Reading an antibody interface with a Runella PemK/MazF toxin

The starting design is an antibody Fv, a paired heavy and light variable domain, seated against strands and loops of a type II toxin-antitoxin system PemK/MazF family toxin from Runella. However plausible they look, all structures and binding effects here are computed, not measured.

Target: MKVNQRDVVFVHFHLPNGQFKPHPAVVISTNDLYEAEGIYYAVMLSTKQHNPDFMVTLVPNDFNYPTDTTSYAKCQLIIQLNDYDIIKRFGSIKAESLKLIIDKINEVVFGQG

Starting design: VH: EVQLVESGGGLVKPGGSLKLSCAASGFTFSDYAMSWVRQTPEKRLEWVATIDQDGKYKYYPDSVKGRFTISRDNAKNSLYLQMSSLRSEDTAMYYCARRPDETGLLNLLYYWGQGTSVTVSS VL: EIVLTQSPALMAASPGEKVTITCSVSLSVSSVWLFWYQQKSETSPKPWIYGASDLVSGVPVRFSGSGSGTSYSLTISSMEAEDAATYYCQQNHSRPRTFGGGTKLEIK

Folding the sequences together gives this model.
């Protein structure tokens, strides 16, 4: 399934033991990357706040569809996906919310080196 | 096992107030958004209110906005619906409901309690 | 608000008959947000189909769902006595989330 940057998706999550588990994620990669390479990068979502220093809070107003719950983008958990890994598309997050995720990744994943 | 048990229903006069409770067990209550849904005597289903897991965001349809307040006490695993300015059209069976899992993506009302009956009559 | 109109409101079917229940939606919705519930007499509704076509765990395979945009359906390929119930469609595409008026299905 083809999707776009900022899309909220349900994906096959590949466990280290080779098993698959469906899980929500947000596509963070550009559409240009997909057109060039056929791949996406996404961050996993959770309703639990395990490691708050590595997470961005997404409140219901950050989504373009009705949701009942607060979600946490796990900026420490970036995954590579292709079309076959994506099960369903539910909607998208706002551009401002994507910016917060990208900024958190720069801060906690890459840092200043 | 997930269990949701509603209580606090009864007979009340128009303009009156009533507070419904929903006791939750068998899951980590604070991980889930919760909803109230009602079923009228005509068997119509109507969404009434939703509250997020922290109690920060609350949502209502226009038919009850300003008259009903959803709340939760996560330490007591309890969901509440404070109803005021009750009208005859608020007569219904009131259910509390929870979504299927903690991922937050599917807004399906998966677990329902047995309901508590509210009758608004002179 | 989005209005869901179910048809028929009431029907009966003999064992083994194919049953189709329709849900007409006043505005186009994404099928991922179209759900079906089954309710038997004196019980709370049970989730039955989600995402227009995906069966909830434990739902018999004789049930199926289909549709897109403004038109959705629930089908029972071969009616059984235990399928007698009221079926509701529901949308979560836009607030407020709304339900159809229900279709009461009886066994002949």
């Amino acid at each position: 399934m083809k999707v776009n940057q900022r899309d909220v998706v349900f994906v096959h999550f590949h466990l280290p033991n080779g098993q698959f588990k469906p899980h929500p994620a947000v596509v963070i990669s550009t559409n240009d990357l997909y057109e060039a390479e056929g791949i996406y990068y996404a961050v996993m979502l959770s309703t639990k706040q395990h490691n708050p220093d590595f997470m961005v809070t997404l409140v219901p107003n950050d989504f373009n569809y009705p949701t009942d719950t607060t979600s946490y983008a796990k900026c420490q958990l970036i995954i590579q996906l292709n079309d076959y890994d994506i099960i369903k598309r539910f909607g998208s997050i706002k551009a401002e919310s994507l910016k917060l995720i990208i900024d958190k990744i720069n801060e906690v994943v890459f840092g200043q080196g | 096992e997930v269990q949701l048990v509603e209580s606090g229903g009864g007979l009340v006069k128009p303009g009156g107030s009533l507070k419904l409770s929903c006791a939750a067990s068998g899951f980590t209550f604070s991980d889930y958004a919760m909803s109230w849904v009602r079923q009228t005597p005509e068997k119509r289903l109507e969404w009434v209110a939703t509250i997020d897991q922290d109690g920060k965001y609350k949502y209502y349809p226009d038919s009850v906005k300003g008259r009903f307040t959803i709340s939760r006490d996560n330490a007591k695993n309890s969901l509440y619906l404070q109803m005021s300015s009750l009208r005859s059209e608020d007569t219904a069976m009131y259910y509390c409901a929870r979504r299927p899992d903690e991922t937050g993506l599917l807004n399906l009302l998966y677990y329902w309690g047995q309901g508590t009956s509210v009758t608004v009559s002179s | 608000e989005i209005v869901l109109t179910q048809s028929p409101a009431l029907m009966a079917a003999s064992p083994g008959e194919k049953v189709t229940i329709t849900c007409s939606v006043s505005l186009s919705v994404s099928s991922v947000w179209l759900f079906w519930y089954q309710q038997k007499s004196e019980t709370s509704p049970k989730p039955w189909i989600y995402g227009a076509s995906d069966l909830v765990s434990g739902v018999p395979v004789r049930f199926s769902g289909s549709g897109s945009g403004t038109s959705y359906s629930l089908t029972i390929s071969s009616m059984e006595a235990e399928d007698a119930a009221t079926y509701y469609c529901q949308q979560n595409h836009s607030r407020p989330r709304t339900f159809g008026g229900g279709t009461k299905l009886e066994i002949k």

Numbering runs sequentially along each chain, not by an antibody scheme. Binder residues are marked heavy or light; the others are the target's. Heavy L105, heavy L106, light V32 and light W33 gather around target F90. Heavy E102 pairs with K48, light D54 with K88, and light R97 with D68. Each step mutates the incumbent, the best design so far.

1. Q: Heavy D31 in CDR-H1 rests against K48, while heavy E102 in CDR-H3 forms a salt bridge with it and a backbone hydrogen bond to T47. Were the binder to carry heavy D31S/E102R, how would it fare?

A: Likely worse than the incumbent. The serine makes no lasting contact, and the arginine puts positive charge beside K48. Repulsion is a plausible cause, though the two mutations are not separated here.

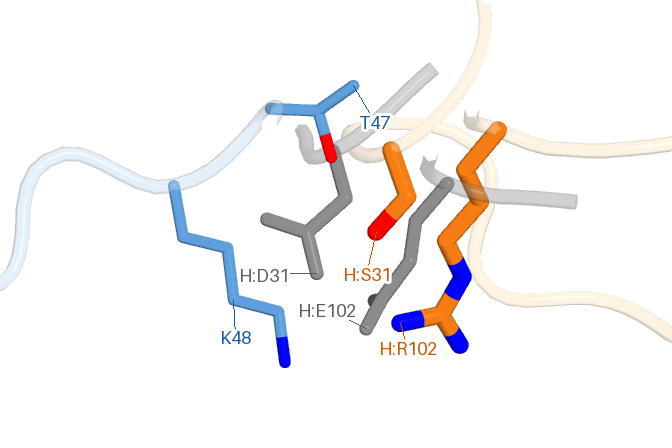
Heavy D31S/E102R near target T47 and K48, with old side chains gray, new ones orange and target residues blue. Only one of the repeated predictions is pictured each time, with dashes for its possible hydrogen bonds; some don't hold up in repeat predictions, and the text doesn't count them.

2. Q: Heavy G104 in CDR-H3 only grazes T47, T67 and T69. Is predicted binding increased, decreased or unchanged with heavy G104L?

A: Essentially unchanged. Leucine settles against P24, L45, S46 and T47, but heavy E102 loses its hydrogen bond and heavy T103 its packing on P24. Gains and losses may cancel.

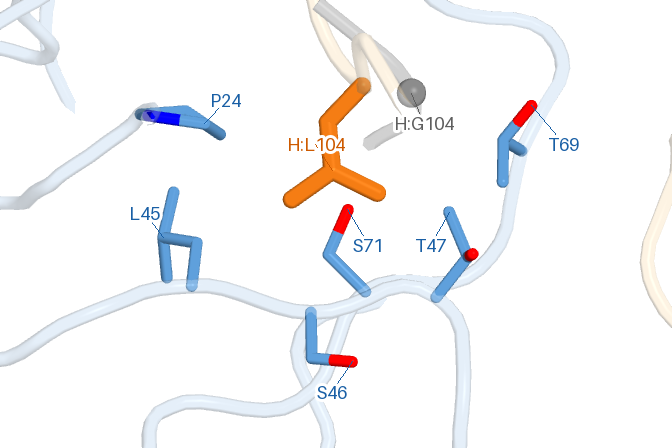
Heavy G104L with target P24, L45, S46 and T47.

3. Q: Heavy N107 in CDR-H3 hydrogen-bonds to the backbone of P66. Could heavy N107L boost predicted affinity?

A: No, predicted binding stays level. Leucine cannot make that bond and merely brushes P66 and T67. New packing by neighbouring loop residues on F10 and Y65 may compensate.

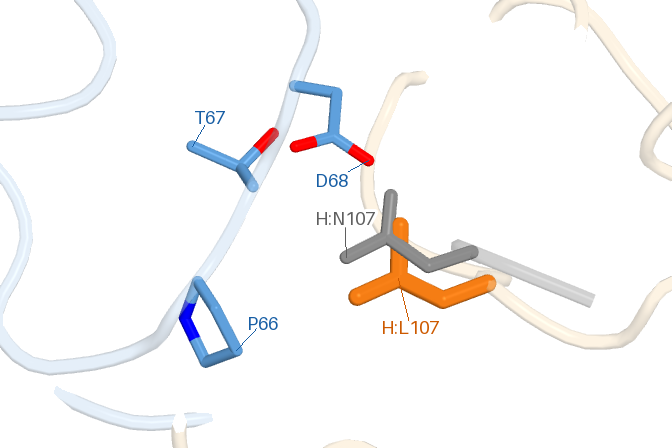
Heavy N107L beside target P66, T67 and D68.

4. Q: Heavy R99 in CDR-H3 lies against T69, and light D54 in CDR-L2 forms a salt bridge with K88. How would heavy R99T/light D54Q fare?

A: Likely on par with the incumbent. Threonine hardly reaches D68, and glutamine hardly reaches K88. Heavy D31 gains a salt bridge with K48, perhaps offsetting the losses.

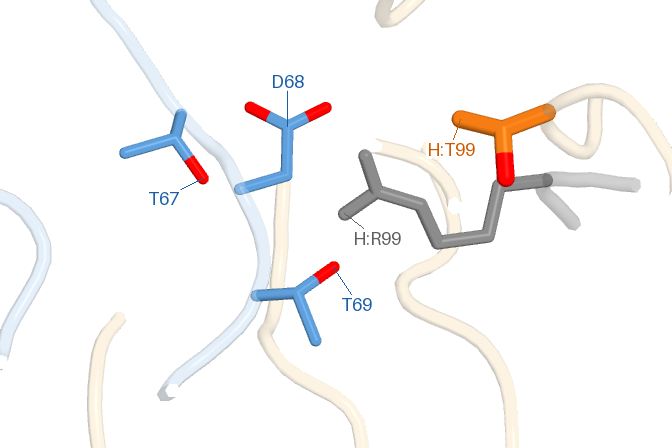
Heavy R99T near target T67, D68 and T69.

5. Q: Heavy Y57 in CDR-H2 covers V59 and P60. How would you classify the effect of heavy Y57R on binding?

A: Predicted to be about unchanged. Arginine keeps the V59 contact, probably through its long aliphatic stem, but leaves P60. An aromatic ring appears optional here.

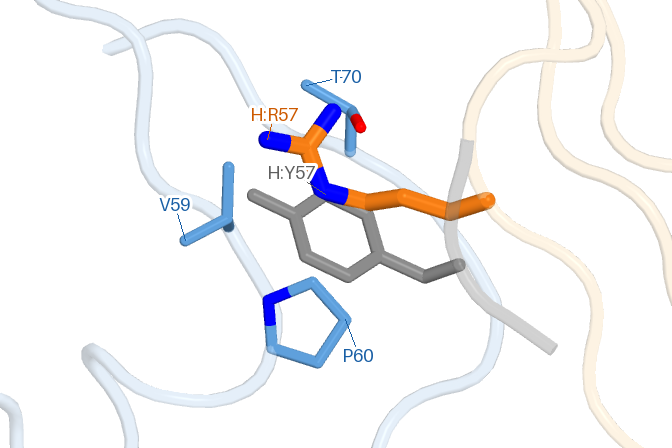
Heavy Y57R with target V59, P60 and T70.

6. Q: Heavy Q53 in CDR-H2 touches T70 and hydrogen-bonds to its backbone, while heavy R99 rests on T69. Could heavy Q53K/R99F strengthen predicted binding?

A: No, it is predicted to reduce binding. Lysine bonds to the backbones of T47 and T70, and phenylalanine meets D68. Heavy E102 loses its salt bridge with K48, which may matter even though heavy D31 gains one. Neither mutation can be blamed alone.

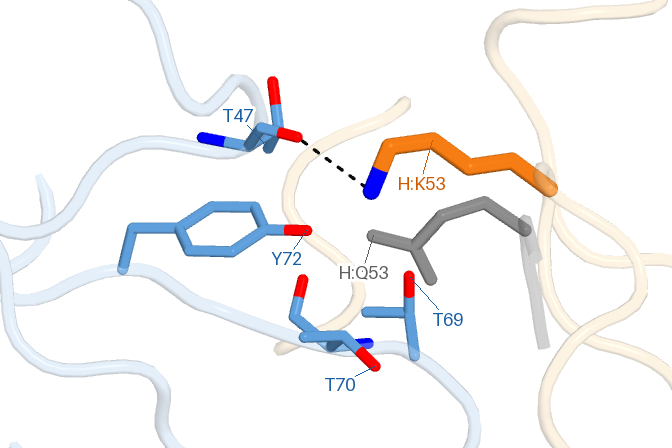
Heavy Q53K near target T47, T69 and T70.

7. Q: Light D54 pairs with K88. Were the binder to carry light D54G, how would it compare with the incumbent?

A: Likely worse. Glycine makes no steady contact, and the heavy E102 bridge to K48 also disappears. Since glutamine was tolerated in step 4, lost charge is an incomplete explanation; glycine may also loosen the loop.

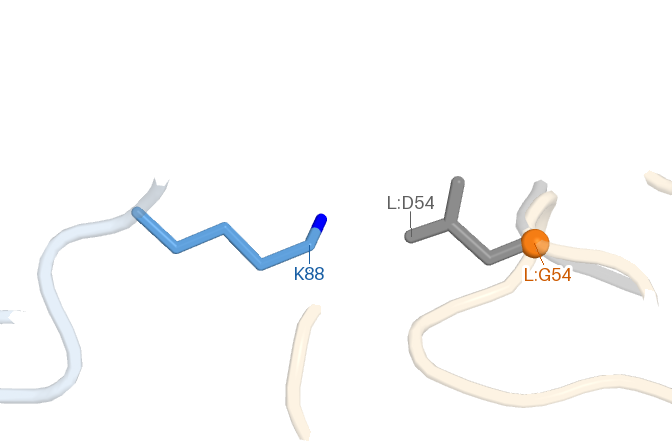
Light D54G opposite target K88.

8. Q: Light W33 in CDR-L1 nestles against Y65 and F90 and hydrogen-bonds to the F90 backbone. Does light W33Y increase predicted binding, decrease it or leave it unchanged?

A: Predicted binding decreases. Tyrosine retains all these interactions, so the local contacts do not explain the result. The heavy E102 bridge to K48 is again lost.

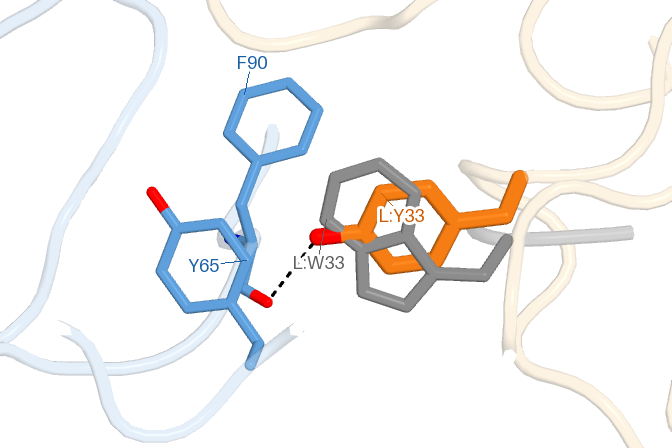
Light W33Y with target Y65 and F90.

9. Q: Light V32 in CDR-L1 sits against F90. Could light V32W boost modelled affinity?

A: No, predicted binding falls sharply. Tryptophan contacts both K88 and F90, while heavy E102 stops packing on K48. The large ring may be too bulky for this spot, disturbing how the Fv sits.

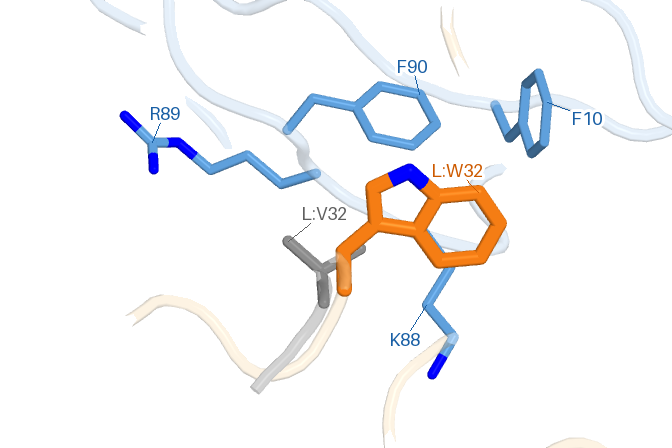
Light V32W with target F10, K88, R89 and F90.

10. Q: Heavy T50 in CDR-H2 touches D68, and light W33 engages Y65 and F90. How would heavy T50A/light W33F fare?

A: Likely better, and this becomes the incumbent. Alanine still touches D68. Phenylalanine keeps the aromatic packing without the backbone hydrogen bond, suggesting that bond is dispensable. The contacts do not explain the gain, and neither mutation can claim it alone.

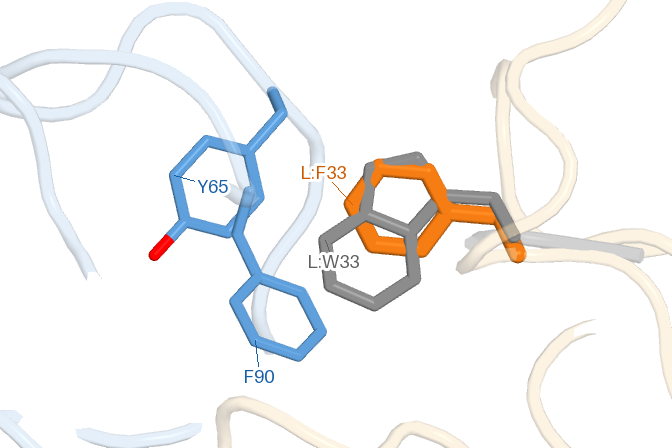
Light W33F with target Y65 and F90.

11. Q: In the new incumbent, heavy Y57 still lies over V59 and P60. Is predicted binding increased, decreased or unchanged with heavy Y57H?

A: Likely unchanged. The smaller ring reaches both residues. Together with the arginine result, this suggests a tolerant position.

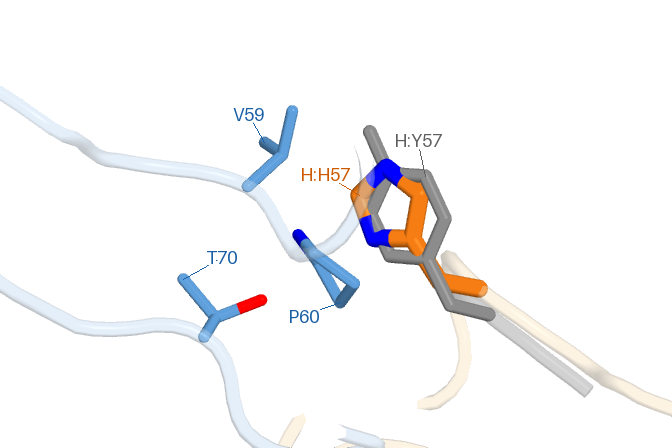
Heavy Y57H with target V59, P60 and T70.

12. Q: Heavy Y59 in CDR-H2 leans on P60. Could heavy Y59V improve computed binding?

A: No, binding is expected to stay level. Valine only skims D68, and heavy Y57 leaves V59. Packing on this target loop seems to contribute little.

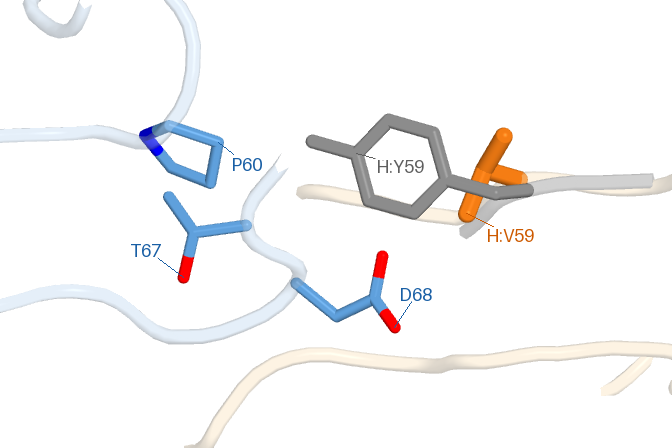
Heavy Y59V near target P60, T67 and D68.

13. Q: Heavy D52 in CDR-H2 hydrogen-bonds to T70. Were the binder to carry heavy D52N, how would it fare?

A: Likely better, so the mutation is carried forward. Asparagine keeps the bond, and heavy Y59 gains contact with D68, although heavy N107 releases P66. Removing a negative charge near the acidic D68 plausibly eases repulsion.

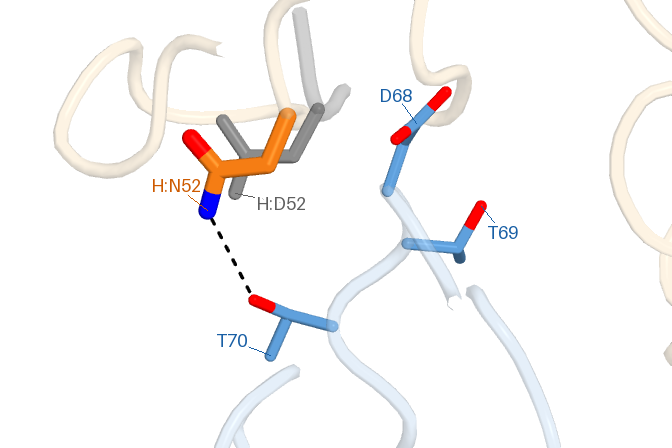
Heavy D52N with target D68, T69 and T70.

14. Q: Heavy T103 in CDR-H3 now just brushes F10 and P24, and light D54 pairs with K88. How would you classify heavy T103I/light D54E?

A: Predicted binding is about unchanged. Isoleucine packs against F10, while glutamate touches K88 without a salt bridge. Heavy R99 and heavy N107 gain hydrogen bonds to T47 and the P66 backbone. These changes may balance out.

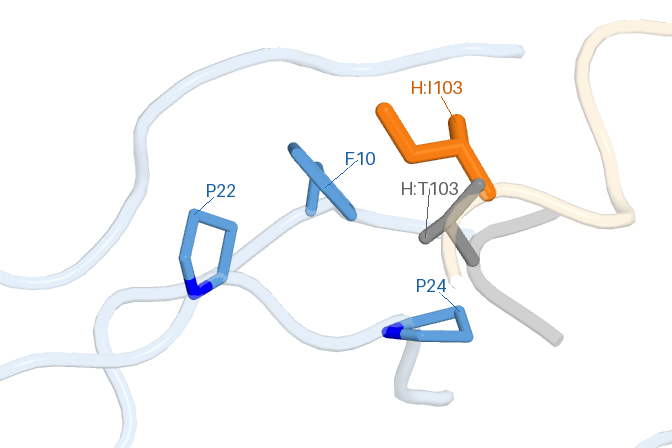
Heavy T103I with target F10, P22 and P24.

15. Q: Heavy T103 makes only glancing contact with F10 and P24. Could heavy T103N raise modelled affinity?

A: No, predicted binding holds steady. Asparagine scarcely meets F10. With polar and hydrophobic replacements both tolerated, this position appears to carry little load.

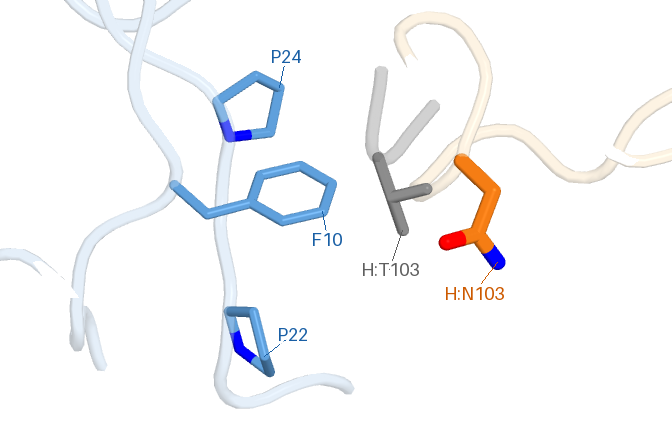
Heavy T103N with target F10, P22 and P24.

16. Q: Light N92 in CDR-L3 hardly reaches P66. How would light N92F fare against the incumbent?

A: Likely better, and it takes over as the incumbent. Phenylalanine packs on P66 and D68, and heavy N107 regains its bond to the P66 backbone. Aromatic rings pair well with proline, and this one probably fills underused space.

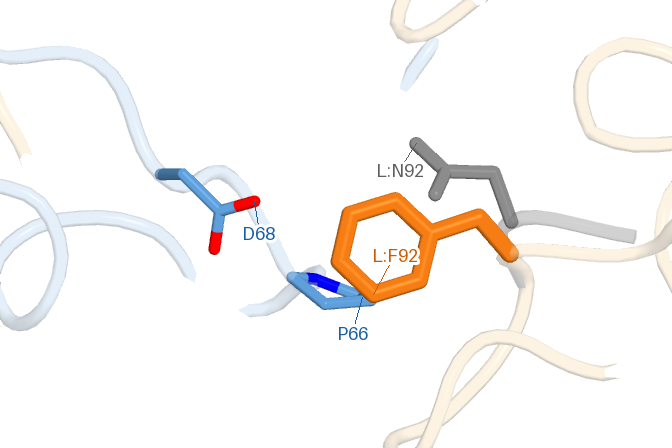
Light N92F with target P66 and D68.

17. Q: Heavy D31 now rests on K48 and hydrogen-bonds through its backbone to T47. Does heavy D31S increase predicted binding, decrease it or leave it unchanged?

A: Likely unchanged, so the incumbent stands. Serine preserves both interactions, neither of which needs a charge. This points to heavy E102R as the costly mutation in step 1, although the background has since changed.

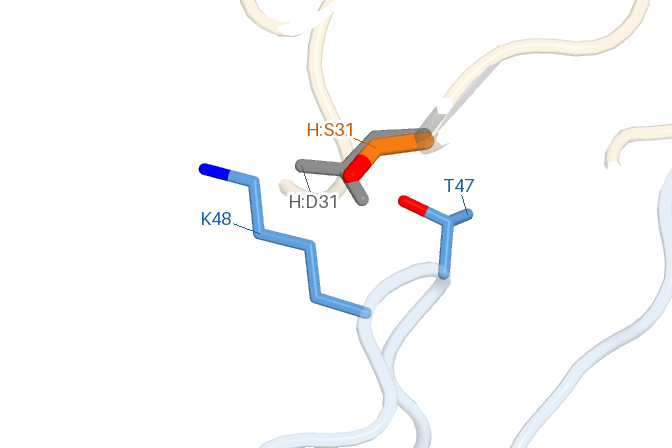
Heavy D31S with target T47 and K48.

The best design overall comes from step 16 and carries heavy T50A/D52N and light W33F/N92F. It is predicted to bind far better than the start, with a confidently modelled interface.

Final design: VH: EVQLVESGGGLVKPGGSLKLSCAASGFTFSDYAMSWVRQTPEKRLEWVAAINQDGKYKYYPDSVKGRFTISRDNAKNSLYLQMSSLRSEDTAMYYCARRPDETGLLNLLYYWGQGTSVTVSS VL: EIVLTQSPALMAASPGEKVTITCSVSLSVSSVFLFWYQQKSETSPKPWIYGASDLVSGVPVRFSGSGSGTSYSLTISSMEAEDAATYYCQQFHSRPRTFGGGTKLEIK

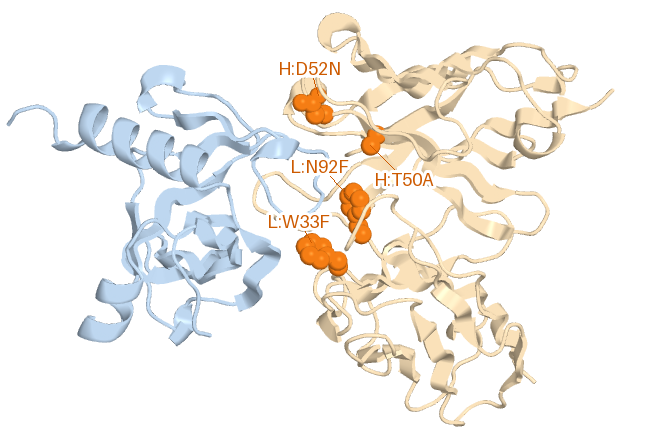
The whole final complex, with the target pale blue, the binder pale orange and side chains that differ from the start as orange spheres.

What does this target want from a binder? The predictions favor hydrophobic cover around target F90: leucines at heavy 105 and 106, a compact valine at light 32, and phenylalanine at light 33, which was tested only alongside heavy T50A. Along the target loop from P66 to T70, they favor an aromatic ring at light 92 and a neutral hydrogen-bonding amide at heavy 52. Light R95 and light R97 pair with D68 in the final model, though neither was varied. Target K48 appears to want an acid at heavy 102, since every step that breaks this salt bridge fares worse. Heavy 31, 57, 59, 103, 104 and 107 tolerate the single replacements tried.

The predictions argue against positive charge facing K48, an acid at heavy 52, tryptophan at light 32, tyrosine at light 33 and glycine at light 54. Added contact alone does not ensure better predicted binding, as heavy G104L and light V32W show.